Substitutions in a minibinder against a Microbacteriaceae N-acetyltransferase

The target was an N-acetyltransferase from Microbacteriaceae: MTTDSATTGPTPDSAQTTAATTSAALPVFRHEPALSRYTLRIGEETVGLADYETEGSRVLFTHVEIDPAHRGEGLAGTLVEQALDDVRTRTELTVVPVCPYVVTWIDNHAEYQDLLTRGR

The starting minibinder was: PSKRLREYEEYIPIAKKQTRVATALMKKQGKSDAEIEAYKEQFMGMNPEEHLKLIEEFMKEYEKNN

Structure prediction before any mutation:
Amino acid sequence: MTTDSATTGPTPDSAQTTAATTSAALPVFRHEPALSRYTLRIGEETVGLADYETEGSRVLFTHVEIDPAHRGEGLAGTLVEQALDDVRTRTELTVVPVCPYVVTWIDNHAEYQDLLTRGR
Amino acid sequence: PSKRLREYEEYIPIAKKQTRVATALMKKQGKSDAEIEAYKEQFMGMNPEEHLKLIEEFMKEYEKNN
């Protein structure tokens, strides 16, 4: 019996339900291949996404979005970095940075520029 | 041959050059790193055609102010 005595009285849902999902309060990176996207999540909230399309031996990053409440915190760069790391290690695809943010991000990070030319 | 990929290959250097120019000017104007990052983030959801139109408008406005 999880409840004895007459009532629990305290606010049980706030103490029990959220502690496991928000304990780190850090963004969690996920690849969602069925939706052709990468996400950053804080708890159950999706706070960023990077959409892609695959064409032949290429992956095209077409759209990046960060929840406005979380902009200016470096999450867009974190999302792009982790997405590109996944592409590098899991695939042999060449990256096509269609999204202007991704174009600029790679331009400023030399260690990711080989993804634009590998296999060519 | 993929017509879409050819258009992207033509677009990417234009977008890269414009962003380098815009952010360098913002640095000369004393904009913070956070303001420059916000500038880059405003284009995250645009397709190349939308972005090219804004590049043209950007260049017109900067030429008027210089």

All structures and effects on binding were computed rather than measured, and experiments might not bear them out.

Relative to the starting design, the first reference, K16Y made the predicted interaction much weaker. Binder K16, in helix 1, had rested against target D107, and with tyrosine the binder could not be placed reliably. Removing a positive charge beside that aspartate may have been the cause.

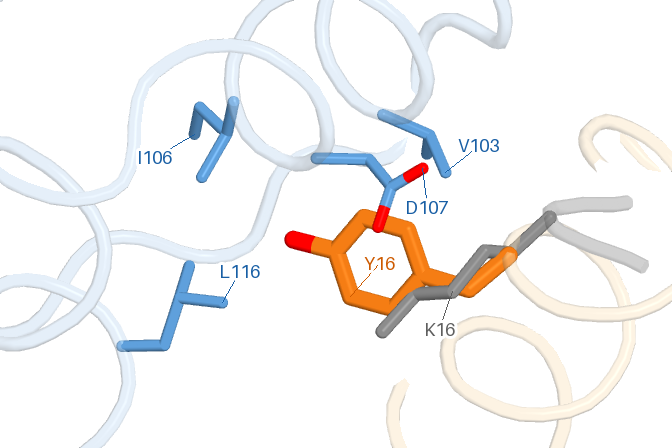
K16Y, with the old side chain in gray, the new one in orange and target V103, I106, D107 and L116 in blue. In every panel, a dashed line is a polar contact in that particular model; the description keeps to bonds found in a majority of the models.

Carrying K40F, the modelled complex appeared more stable than the reference. In helix 2, the lysine had lain against target Y101, whereas the phenylalanine met target T104, and binder F43 now touched Y101. Binder Y11 and T19 gained contacts with target V103 and D107, respectively, though binder I12 left V103. A nonpolar ring probably suited this face of the target helix, and K40F was carried forward.

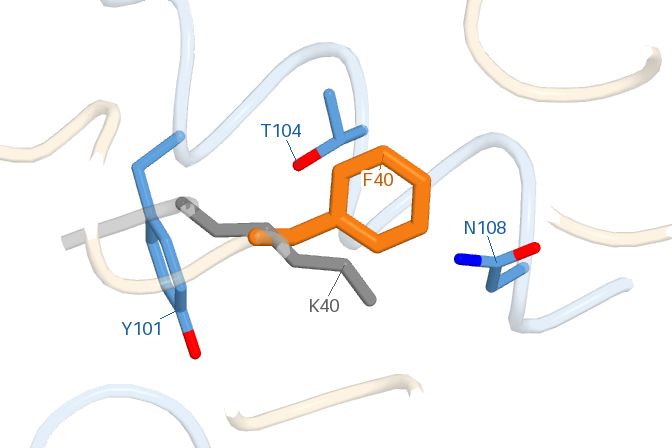
K40F beside target Y101, T104 and N108.

For F40M, the predicted change in binding was a decrease. Methionine reached both Y101 and T104 on the target, and binder E37 and E41 gained hydrogen bonds, but binder T19, M44 and P48 lost contact with target D107, R71 and V98, respectively. A flexible chain perhaps seated the helix less well than a rigid ring, and F40 stayed.

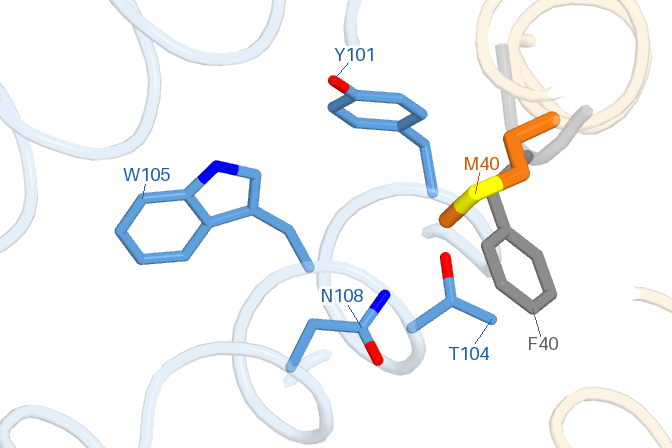
F40M with target Y101, T104, W105 and N108.

R20K weakened the computed interaction relative to the reference and was dropped. Lysine at this helix 1 position still touched target D107 but lost the salt bridge, and binder K16 also came away from D107. The pairing apparently needed the reach or geometry of arginine as well as its charge.

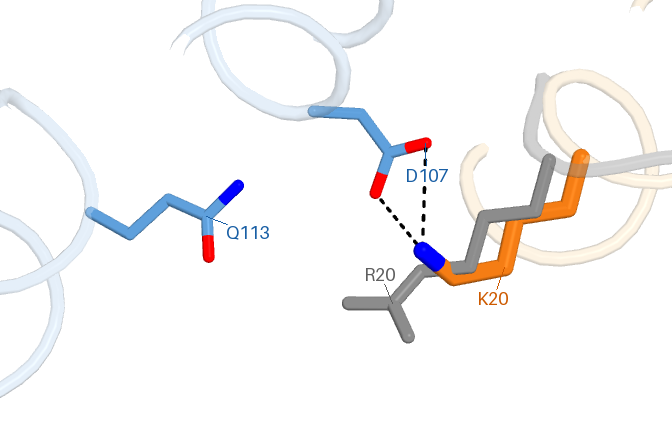
R20K near target D107 and Q113.

With F40L/M44Q/G45N, the complex was predicted to be less stable than the reference. Binder L40 still met target T104. In the loop after helix 2, Q44 hydrogen-bonded to the backbone of target I66, and N45 to target H63 and the V64 backbone. However, the methionine's contacts with target V64, R71 and A76 disappeared. The polar bonds may not have repaid the lost packing, but no single substitution could be blamed, and none was kept.

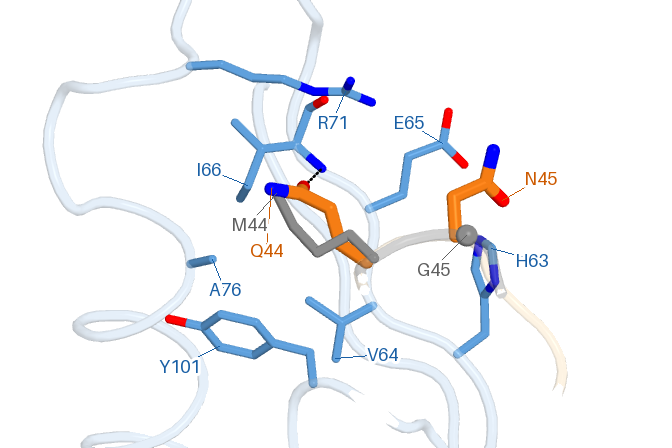
M44Q and G45N among target H63, V64, I66, R71, A76 and Y101.

Predicted binding fell sharply for E41R, which was discarded. Binder E41, in helix 2, had only grazed target G72, G74 and Y101, yet the mutant gave no dependable binding mode. Such light contacts did not explain the loss, though charge reversal or bulk could have contributed.

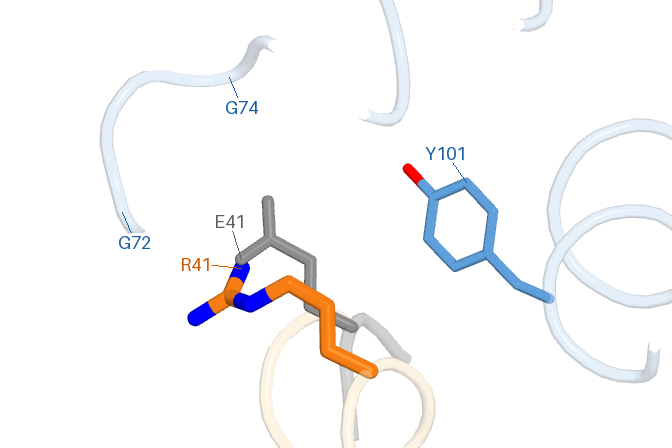
E41R near target G72, G74 and Y101.

Compared with the reference, Y11F made the modelled interaction far weaker. The helix 1 ring kept its contact with target V103 and added P100, while binder F43 lost target Y101. These modest shifts hardly accounted for the result, which suggested that the hydroxyl mattered. Tyrosine was retained.

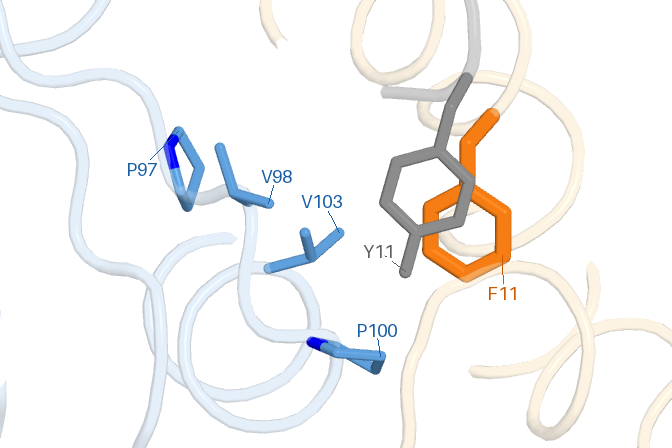
Y11F with target P97, V98, P100 and V103.

The computed complex bearing E37N looked less stable than the reference, so glutamate stayed. Binder E37, in helix 2, had no persistent target contact in the reference. Asparagine merely brushed target Y101, and binder F43 again lost that tyrosine, so the effect was possibly indirect.

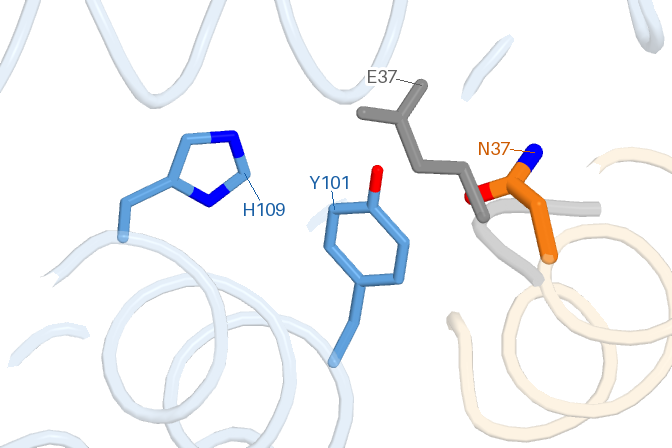
E37N near target Y101 and H109.

For A15L/F43L/P48D, the prediction was a large decrease in binding. Binder A15 in helix 1 had touched target V103, F43 in helix 2 had covered target P100, Y101 and T104, and P48 in helix 3 had met target V98. The mutant had no trustworthy placement and was set aside. Crowding, a lost ring and a charge beside valine were all plausible causes that could not be separated.

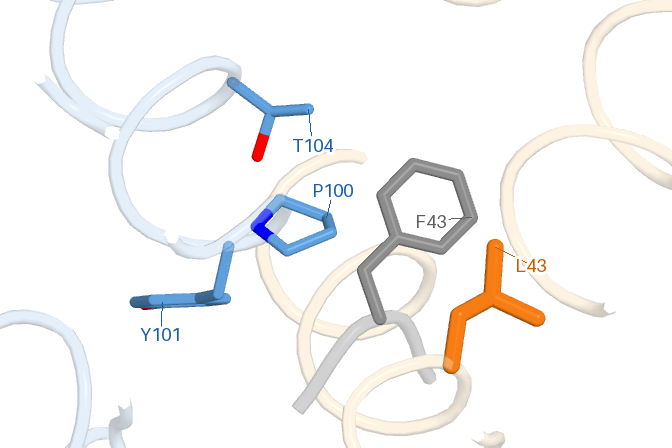
F43L, laid onto the earlier design's pose, with target P100, Y101 and T104.

F40L alone made the predicted interaction weaker than that of the reference. Leucine contacted target Y101 and T104, and binder E37 hydrogen-bonded to Y101. Binder I12 replaced Y11 against target V103, and binder T19 lost target D107, undoing changes that had come with K40F. Since leucine and methionine both fell short, hydrophobicity alone seemed insufficient here, and the aromatic ring remained.

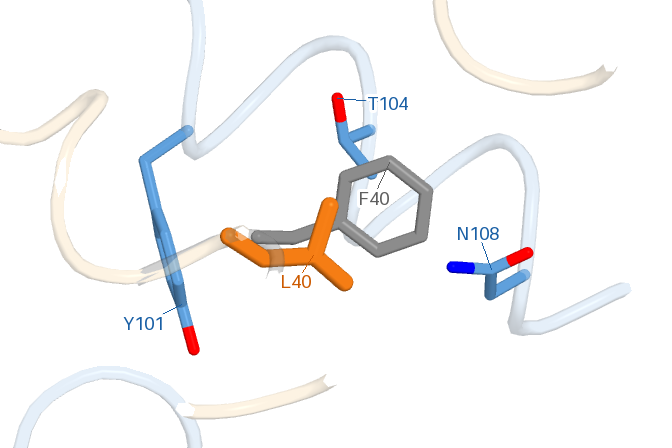
F40L beside target Y101, T104 and N108.

Carrying K16R, the complex appeared more stable than the reference in the predictions. Where lysine had simply touched target D107, arginine formed a salt bridge with it, hydrogen-bonded to target Q113 and leaned on target L116. Its broad, charged guanidinium group probably engaged this patch as neither lysine nor tyrosine could. K16R joined K40F in the reference.

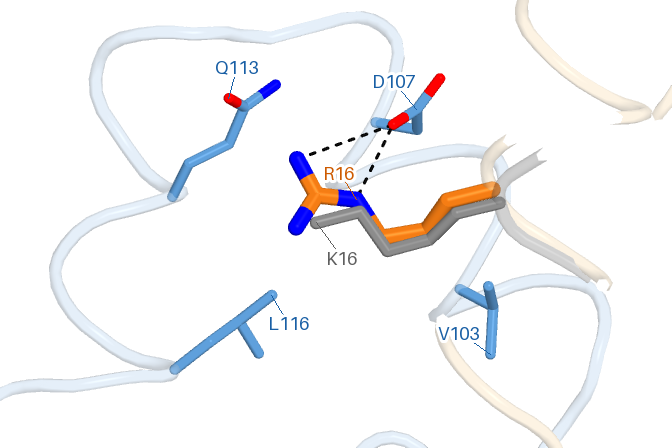
K16R with target V103, D107, Q113 and L116.

Computed binding increased with H51F. In helix 3, histidine had contacted target P100, and phenylalanine extended that contact to T104. Binder F43 lost target P100, Y101 and T104, while binder S2, I12 and E41 gained contacts with target E55, V96 and Y101, respectively. The less polar ring may have better matched the proline and the threonine methyl group, and H51F was adopted.

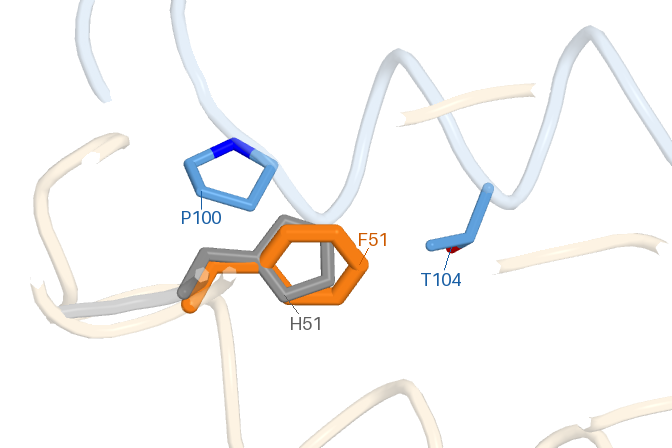
H51F beside target P100 and T104.

Relative to this reference, N47S left the predicted interaction neither clearly stronger nor weaker. Both side chains, in the loop before helix 3, only skimmed target P100, so there was presumably little to gain or lose. The reference was unchanged.

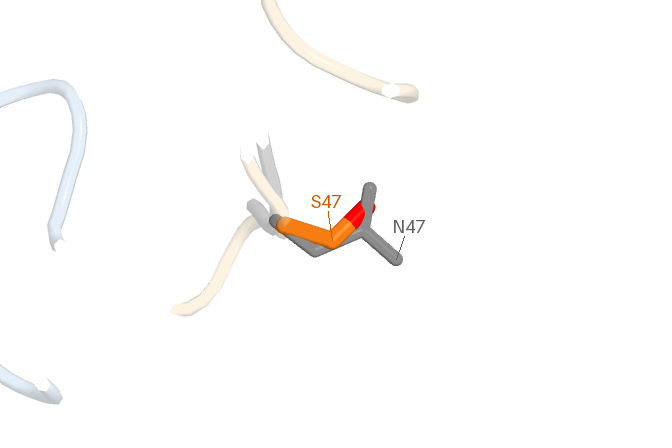
N47S, with no target residue close enough to be drawn.

With S32T/M44V/L54Y, the modelled complex appeared about as stable as the reference. Binder positions 32, in a loop, and 54, in helix 3, made no lasting target contact before or after. Valine at 44 kept target V64, I66 and Y101 and exchanged A76 for E65. Binder Y11 gained a hydrogen bond to the target V98 backbone, and binder T23 one to target N108, while binder L5 and E41 lost some packing. Gains and losses may have cancelled, and the mutant was not adopted.

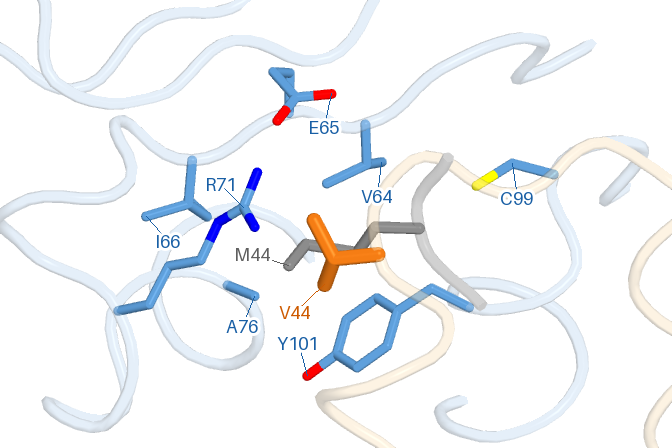
M44V among target V64, E65, I66, A76 and Y101.

The predicted effect of E37L was a steep drop in binding. Glutamate had scarcely reached target Y101, whereas leucine nestled against Y101, T104 and W105. Far away, however, binder S2 lost its hydrogen bond to target E55, and binder L5 lost target R58 and V96. Because asparagine had also fared poorly, the negative charge itself may have mattered, and E37 stayed.

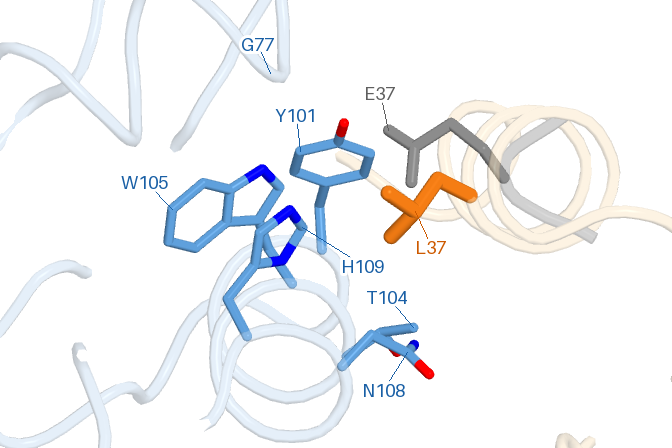
E37L with target Y101, T104, W105, N108 and H109.

Against the reference, R16T/R20N/F51Y made the computed interaction much weaker, and it was rejected. The arginine salt bridges to target D107 vanished, leaving binder T16 against target V103 and N20 just within its reach. Binder Y51 kept target P100 but lost T104. The binder shifted, and its S2 parted from target E55. Losing the hold on D107 was a likely cause, although the substitutions were not tested separately.

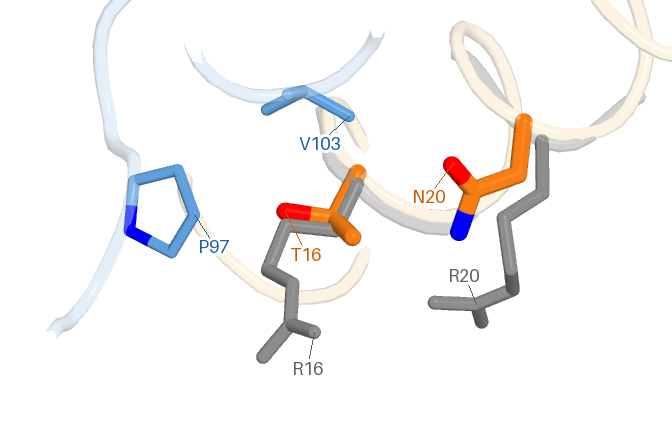
R16T and R20N, with the old binder laid onto the new pose, near target P97 and V103.

Carrying Q18F/S32T/M44V, the complex was predicted to be more stable than the reference, and all three were kept. Neither binder position 18, in helix 1, nor 32 held a steady target contact, and V44 again exchanged target A76 for E65. Binder Y11 settled against target V98 and hydrogen-bonded to its backbone, and binder Y8 replaced I12 on target V96. A salt bridge from binder E9 to target R58 was lost, as was the binder S2 backbone bond to target E55. The contrast with S32T/M44V/L54Y pointed to adding Q18F or omitting L54Y, but direct contacts explained neither.

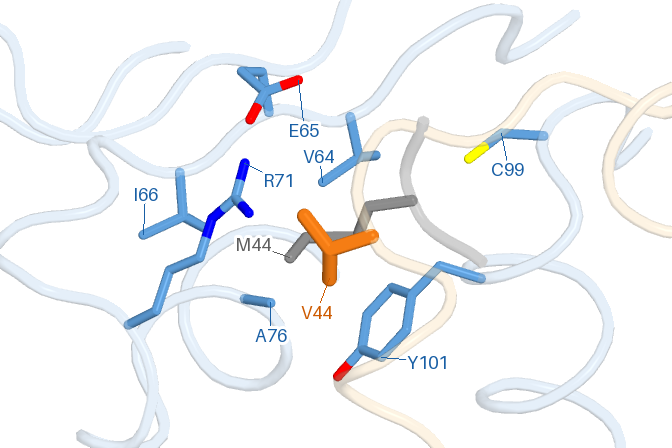
M44V with target V64, E65, I66, A76 and Y101.

The best design overall carried K16R/Q18F/S32T/K40F/M44V/H51F and was predicted to bind far better than the start: PSKRLREYEEYIPIARKFTRVATALMKKQGKTDAEIEAYFEQFVGMNPEEFLKLIEEFMKEYEKNN

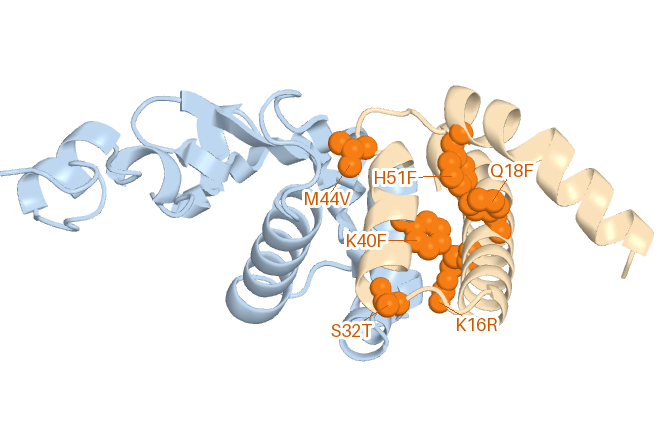
The final complex, with the target in pale blue, the binder in pale orange and side chains that differ from the start as orange spheres.

The predictions favored a binder that held the target helix spanning P100 to N108 through both charge and nonpolar packing. Arginines at binder positions 16 and 20 paired with target D107, and each outperformed lysine. Phenylalanines at 40 and 51 covered target T104, with F51 also on P100. Binder position 11 favored tyrosine, whose hydroxyl could bond to the target V98 backbone, and position 44 accepted a hydrophobic methionine or valine against target V64, I66 and Y101. Binder L5, Y8, I12 and P48 covered target V96 to V98, and binder S2 and R4 met target E55 and E53, though none was varied alone.

The predictions disfavored replacing either arginine, putting an aliphatic chain at 40, removing the Y11 hydroxyl, and swapping out the binder glutamates at 37 and 41, despite how little they touched the target. Added local contact was not enough to improve predicted binding, so each gain had to be weighed against what the rest of the interface gave up.